Nanobody substitutions against an MqsR family toxin

The target is a type II toxin-antitoxin system MqsR family toxin from Pseudomonadota.

Target sequence: MPVKRTPHHDLKAIQAKFADVDTLEITSKAARDAQKIGYSLEDIVDVVQALEPGDFIKSETAHNPPNHRLWHDTYNIPCDGLWLYLKFAGETLIDVVLTSFKEV

Starting nanobody, numbered sequentially along the chain: EVQLVESGGGLVQPGGSLRLSCAASGFDFPLYWFHWVRQAPGKGLEWIGRISYNGGTYYAPSLKSLVTISRDNSKNTLYLQMNSLRAEDTATYYCVRRGIGPRYAGMDHWGQGTTVTVSS

Predicted starting complex, target first:
């Protein structure tokens, strides 16, 4: 059986780490992009908690500069009549950050 | 026109169970999340829980063992199952479409409500 591609960062572990506005790790750009479409930090946490394995799109490593240890996990989730694009980036769960939150 | 219509309320005995329905029309139901909210006579609004586009749920901690929210996207219908009903569950129950915005301001369309009375 071929090995299926899966998220690099365990989704349940991400959800546990980002369960609260106080524990959410997010870039300034992602937070500003969310605000432009009307999403507060509390809304961002709620969307992260609602992610399911079926929302996963792809995982890829960084390539500018190349870094095979730095993984980008991408999700799409419908909310509020929109399709939302979320991306988590990091080498491990310890340093993973929400780096994108925007409309697809 | 966006419409949400609750049904299934009525008189029930303590300890009983009830399933409320919310029929939706006028929008692309599968792309939206929903809340259930209730208001007891003379009290403020109480949030019960929400359901994501594909059925993922989150409930108020005090209610999570007593309620289940579900949806059927093929029927554009939202459900609230309530168990072990008590007199304090007497309220008008509303289904609410989630929209962009903070908390209650982001609750952009409300049904008319259905009334549940728990009494012996």
């Amino acid at each position: 059986m071929p090995v299926k591609r899966t998220p690099h960062h365990d989704l349940k572990a991400i959800q546990a780490k980002f369960a609260d506005v106080d524990t959410l790790e997010i870039t300034s750009k992602a937070a500003r992009d969310a605000q432009k479409i009307g999403y507060s930090l509390e809304d961002i946490v709620d969307v992260v908690q609602a992610l399911e394995p079926g929302d996963f799109i792809k995982s890829e490593t960084a390539h500018n500069p190349p870094n095979h240890r730095l993984w980008h996990d991408t999700y799409n989730i419908p909310c509020d009549g929109l399709w939302l694009y979320l991306k988590f980036a990091g080498e491990t769960l310890i340093d993973v950050v929400l780096t994108s939150f925007k409309e697809v | 026109e966006v419409q949400l219509v609750e049904s299934g309320g009525g008189l029930v005995q303590p300890g009983g169970s009830l399933r409320l329905s919310c029929a939706a029309s006028g929008f692309d139901f599968p792309l939206y999340w929903f809340h259930w909210v209730r208001q007891a006579p003379g009290k403020g609004l109480e949030w019960i829980g929400r359901i994501s586009y594909n059925g993922g749920t989150y409930y108020a901690p005090s209610l999570k063992s007593l309620v289940t929210i579900s949806r059927d996207n093929s029927k554009n219908t939202l459900y609230l199952q309530m168990n072990s009903l008590r007199a304090e569950d007497t309220a008008t129950y509303y289904c609410v479409r989630r929209g962009i915005g903070p908390r209650y301001a982001g609750m952009d369309h409300w049904g008319q409500g259905t009334t549940v009375t728990v009494s012996s």

All structures and effects on binding here are computed rather than measured, and they may be mistaken.

Mutant 1. How does the starting nanobody respond to L31→T in CDR1 and Y53→I in CDR2?

Result: The mutant scores far below the start. Originally, L31 rests against target P78, G81 and W83 and shares a backbone hydrogen bond with G81, while Y53 hydrogen-bonds to target D55 and covers I77 and P78. Isoleucine cannot form that side-chain bond, but the mutant has no reliable pose, and either substitution could be responsible.

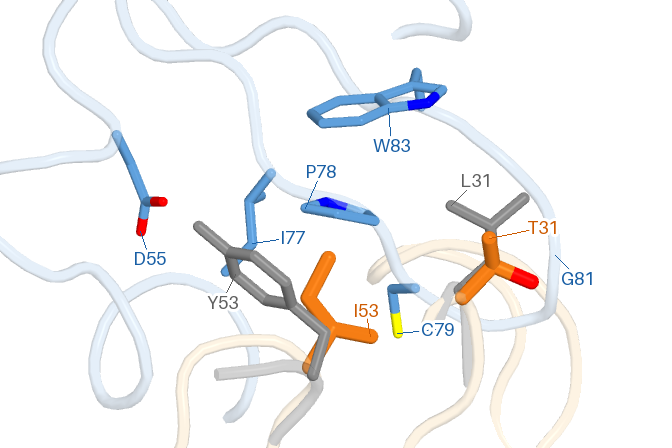
L31→T and Y53→I near target D55, P78 and W83, with old side chains gray, new ones orange and target residues blue. Throughout, dashed lines are the polar contacts of just the one model drawn; the text follows the consensus of the predictions, so the two can differ.

Mutant 2. What happens with Y32→H in CDR1 and R98→W in CDR3?

Result: The pair is predicted to weaken binding greatly. In the start, Y32 lies against target D80 and G81, and R98 forms salt bridges with target D43 and D80. Removing a positive charge from this acidic patch may be why no convincing complex emerges.

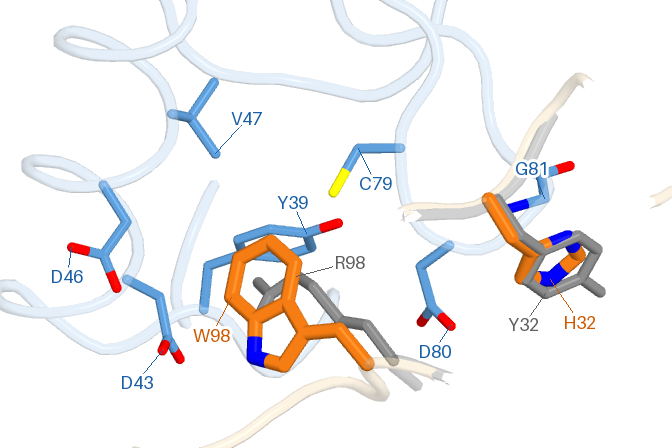
Y32→H and R98→W beside target D43, D80 and G81.

Mutant 3. What about Y32→T and R98→I at the same positions?

Result: This mutant comes out far behind the start in the prediction, and its placement is uncertain. Threonine offers target D80 and G81 less surface than tyrosine, and isoleucine cannot replace the salt bridges. Either loss could matter.

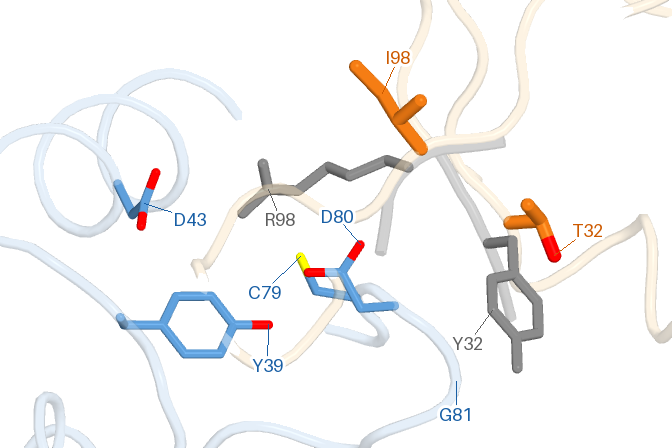
Y32→T and R98→I beside target D43, D80 and G81.

Mutant 4. How does Y53→F fare alongside G99→L in CDR3?

Result: The mutant scores far below the start, with no dependable pose. Phenylalanine lacks the hydroxyl that bonds to target D55. G99 only grazes target D80, but leucine could crowd or stiffen the loop, so the hydroxyl alone cannot be blamed.

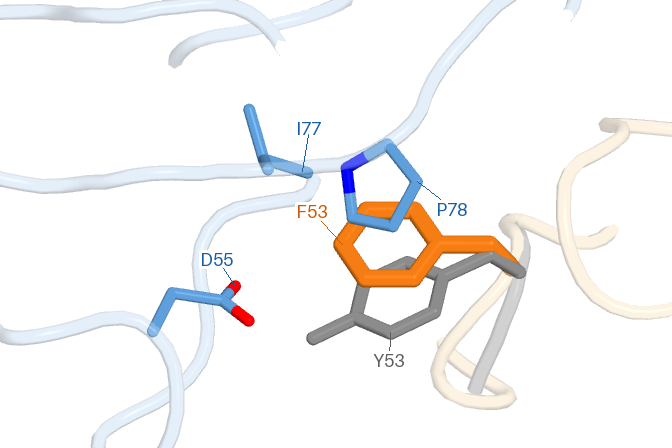
Y53→F with target D55, I77 and P78.

Mutant 5. What does L31→Y do by itself?

Result: It is predicted to weaken binding sharply. Leucine fits against target P78, G81 and W83, whereas the tyrosine mutant cannot be placed with confidence. A rigid aromatic ring is plausibly too large for this spot.

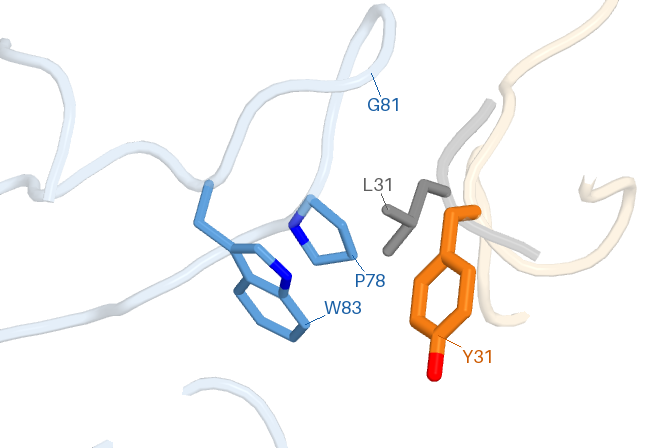
L31→Y with target P78, G81 and W83.

Mutant 6. What follows from Y32→R together with R50→T in CDR2?

Result: The pair falls far behind the start in the prediction. Arginine at 32 could suit nearby target D80, but threonine gives up the salt bridge from binder R50 to target D46. That loss is a likely cause, though there is no trustworthy pose to check.

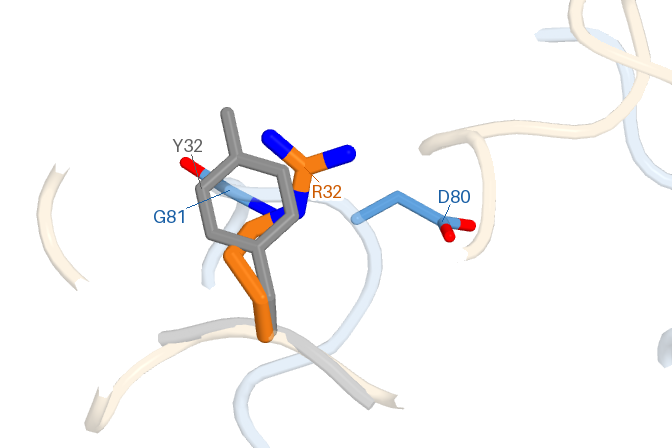
Y32→R next to target D80 and G81.

Mutant 7. How do L31→V and, in CDR3, G101→A compare with the start?

Result: They score far below it and leave the binding mode unresolved. Valine has less reach than leucine toward target P78, G81 and W83, while alanine restricts the backbone where G101 brushes target G38 and D43. The two effects cannot be separated.

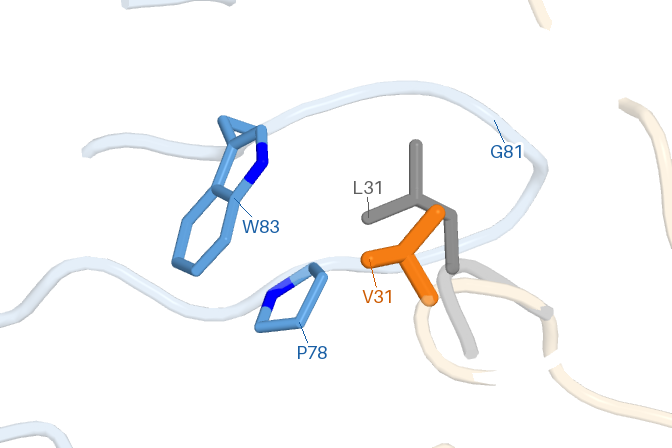
L31→V with target P78, G81 and W83.

Mutant 8. What happens when L31→T and Y32→R are combined in CDR1?

Result: The pair is predicted to strengthen binding, and both substitutions are carried forward. T31 keeps only the contact with target P78, and R32 lies against target D80 and G81 as tyrosine did. Elsewhere, binder N54 gains contact with target E52, and binder R98 loses its salt bridge to target D43. These contacts do not clearly explain the gain, though a positive charge near D80 may help. Both substitutions appeared in losing pairs, which now casts suspicion on their partners, Y53→I and R50→T.

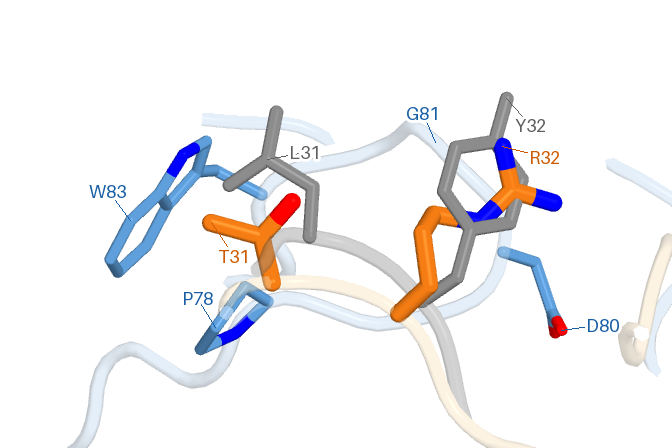
L31→T and Y32→R near target P78, D80, G81 and W83.

Mutant 9. On this new background, what do R32→N and Y53→E do?

Result: They score far below the best design so far, without a credible pose. Asparagine removes the positive charge near target D80. Glutamate replaces the ring lying on target I77 and P78 with a negative charge that target D55 may repel.

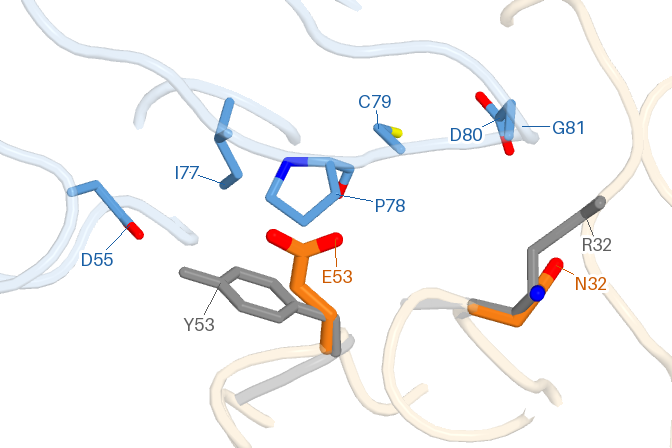
R32→N and Y53→E near target D55, I77, P78 and D80.

Mutant 10. What is the effect of Y53→W alone?

Result: Binding is predicted to weaken greatly, and the complex is no longer well defined. Tryptophan is aromatic but larger, and it lacks the hydroxyl. It probably cannot match the way tyrosine bonds to target D55 while fitting against I77 and P78.

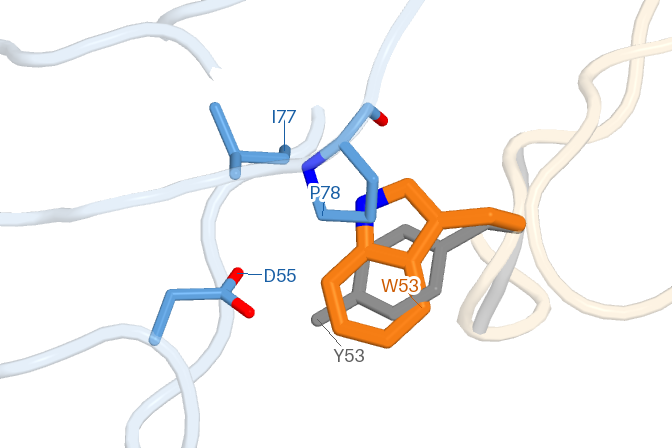
Y53→W with target D55, I77 and P78.

Mutant 11. How does G56→N in CDR2 fare?

Result: It comes out ahead in the prediction and is kept. Glycine makes no consistent contact, whereas N56 hydrogen-bonds to target E52 and the backbone of target Q49, and rests on target A50. A small polar side chain appears to extend the interface onto this helix and the adjoining loop.

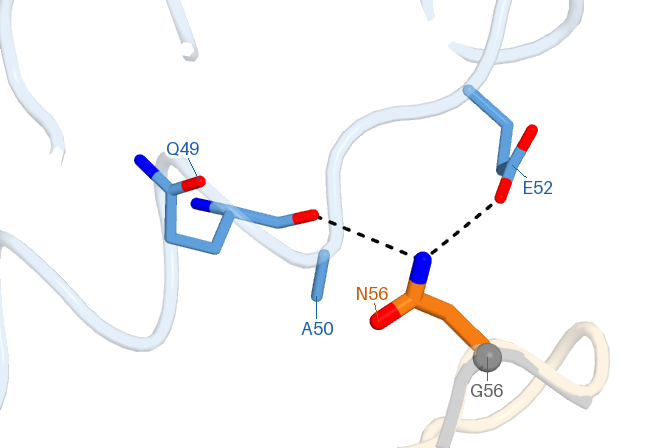
G56→N with target Q49, A50 and E52.

Mutant 12. What follows from W33→F in CDR1 with N56→L?

Result: The mutant scores far below the best design so far and has no settled pose. W33 sits against target V47, A50, I77 and C79 and hydrogen-bonds to the backbone of P78. Phenylalanine is smaller and lacks the ring NH, and leucine cannot make the side-chain hydrogen bonds of N56, so both may contribute.

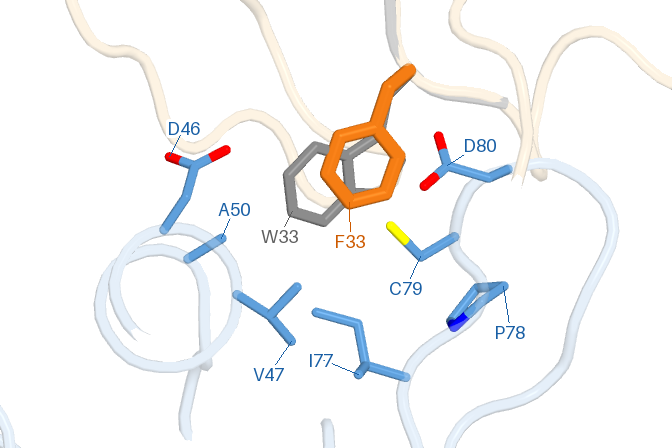
W33→F among target V47, A50, I77, P78 and C79.

Mutant 13. What happens with Y53→P and R98→K?

Result: The prediction puts this pair far behind, with its position on the target unclear. Proline cannot bond to target D55 as tyrosine does and may distort CDR2. R98, which by now forms salt bridges with target D46 and D80, becomes another positive residue, but this pairing cannot show whether lysine would suffice.

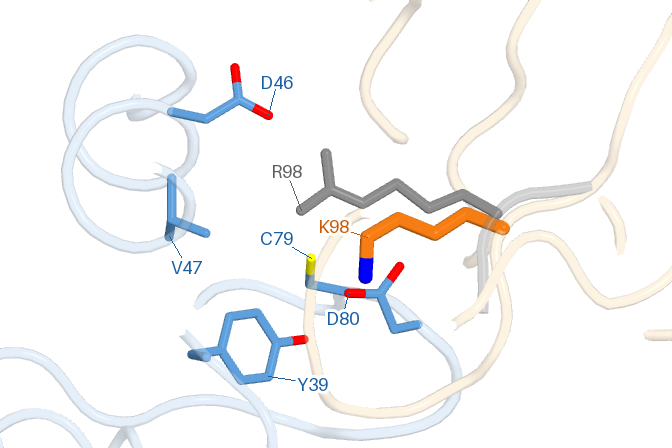
R98→K near target Y39, D46 and D80.

Mutant 14. What do Y58→V in CDR2 and Y104→N in CDR3 do?

Result: Together they score above the best design so far, and both are kept. Neither tyrosine touches the target consistently; afterward, V58 just grazes target D46 and N104 has no lasting contact. Binder W33 also loses its contact with target I77, and binder N56 its hydrogen bond to target E52. The contacts do not explain this gain.

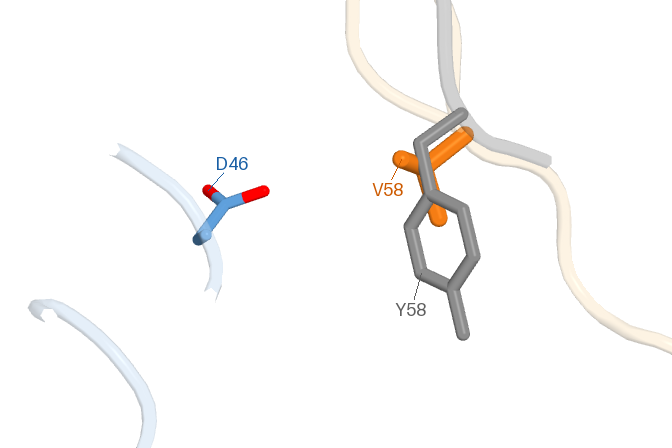
Y58→V beside target D46.

Mutant 15. How does the design respond to W33→N alone?

Result: The substitution is predicted to weaken binding severely. Tryptophan covers target V47, A50 and C79 and bonds to the backbone of P78. With asparagine, the nanobody adopts another pose, in which N33 hydrogen-bonds to target D43. This suggests that the large ring anchors the binder on a mostly nonpolar patch.

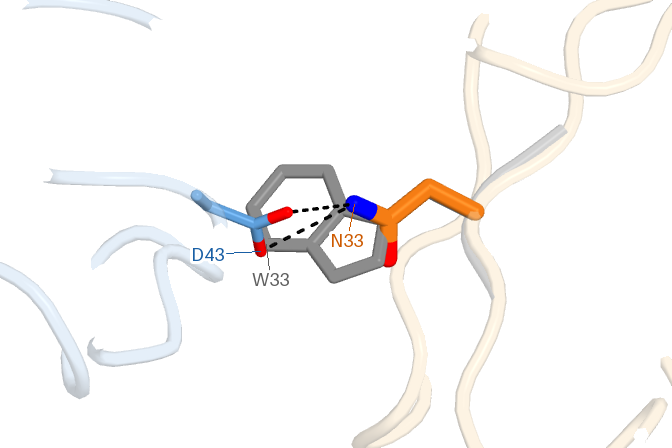
W33→N with target D43.

Mutant 16. What is the effect of R32→Y, which restores the starting residue?

Result: The mutant comes out far behind the best design so far in the prediction. Both side chains lie against target D80 and G81, so the contacts alone give no reason. This single substitution does show that arginine matters in this background, plausibly through its attraction to the acidic surface.

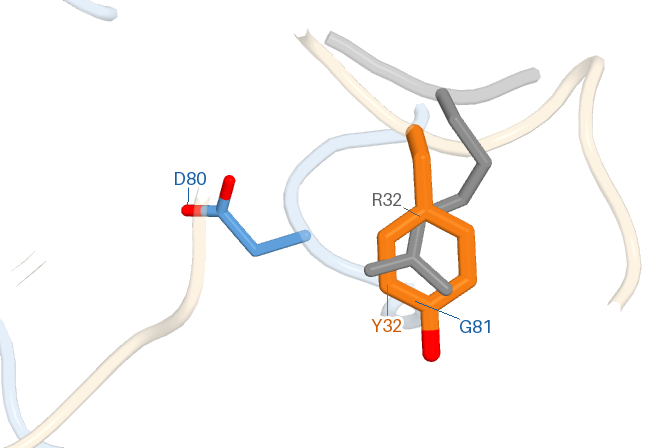
R32→Y next to target D80 and G81.

Mutant 17. What does Y53→H do?

Result: It scores far below the best design so far. Histidine still hydrogen-bonds to target D55 and touches I77 and P78, but it no longer packs against D55. The shorter side chain may fill the site less well, so a hydrogen bond alone seems insufficient.

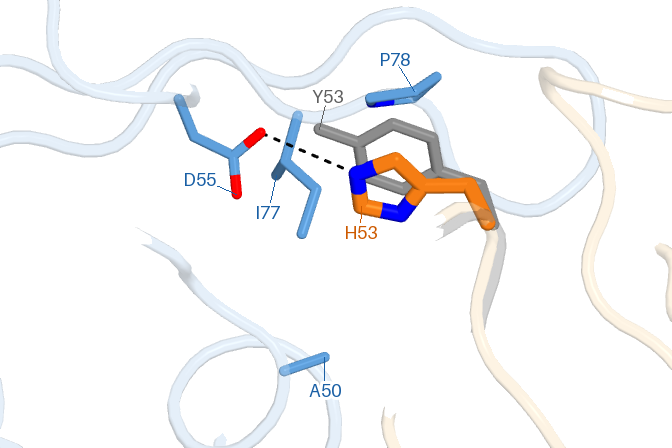
Y53→H with target A50, D55, I77 and P78.

The best design overall is mutant 14, which carries L31→T, Y32→R, G56→N, Y58→V and Y104→N. It scores far above the start, and its interface is predicted with confidence.

Final sequence: EVQLVESGGGLVQPGGSLRLSCAASGFDFPTRWFHWVRQAPGKGLEWIGRISYNGNTVYAPSLKSLVTISRDNSKNTLYLQMNSLRAEDTATYYCVRRGIGPRNAGMDHWGQGTTVTVSS

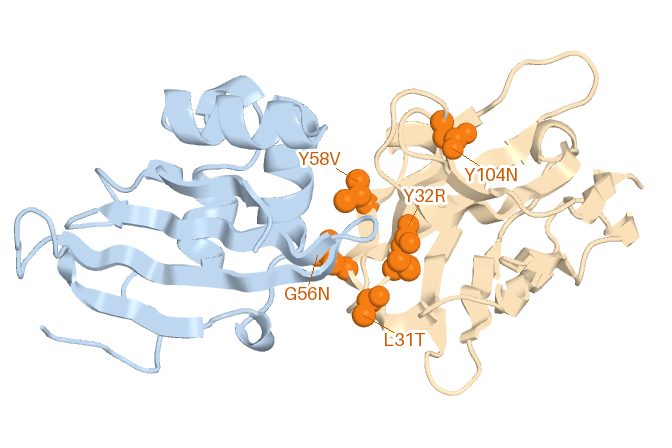
The final complex, with the target pale blue, the binder pale orange and side chains that differ from the start as orange spheres.

The predictions favor two aromatic anchors on the binder: tryptophan at 33, over target V47, A50 and C79, and tyrosine at 53, spanning target D55, I77 and P78. They also favor positive charge facing target D46 and D80, supplied by binder R32, R50 and R98, although only R32 is tested alone. Asparagine at binder position 56 adds a hydrogen bond to the backbone of target Q49. Binder T31, N54 and I100 complete the interface, with their separate contributions unknown.

The predictions argue against shrinking W33, replacing Y53 even with another aromatic residue, putting a ring as large as tyrosine's at binder position 31, or removing the arginines that face the target's acidic residues.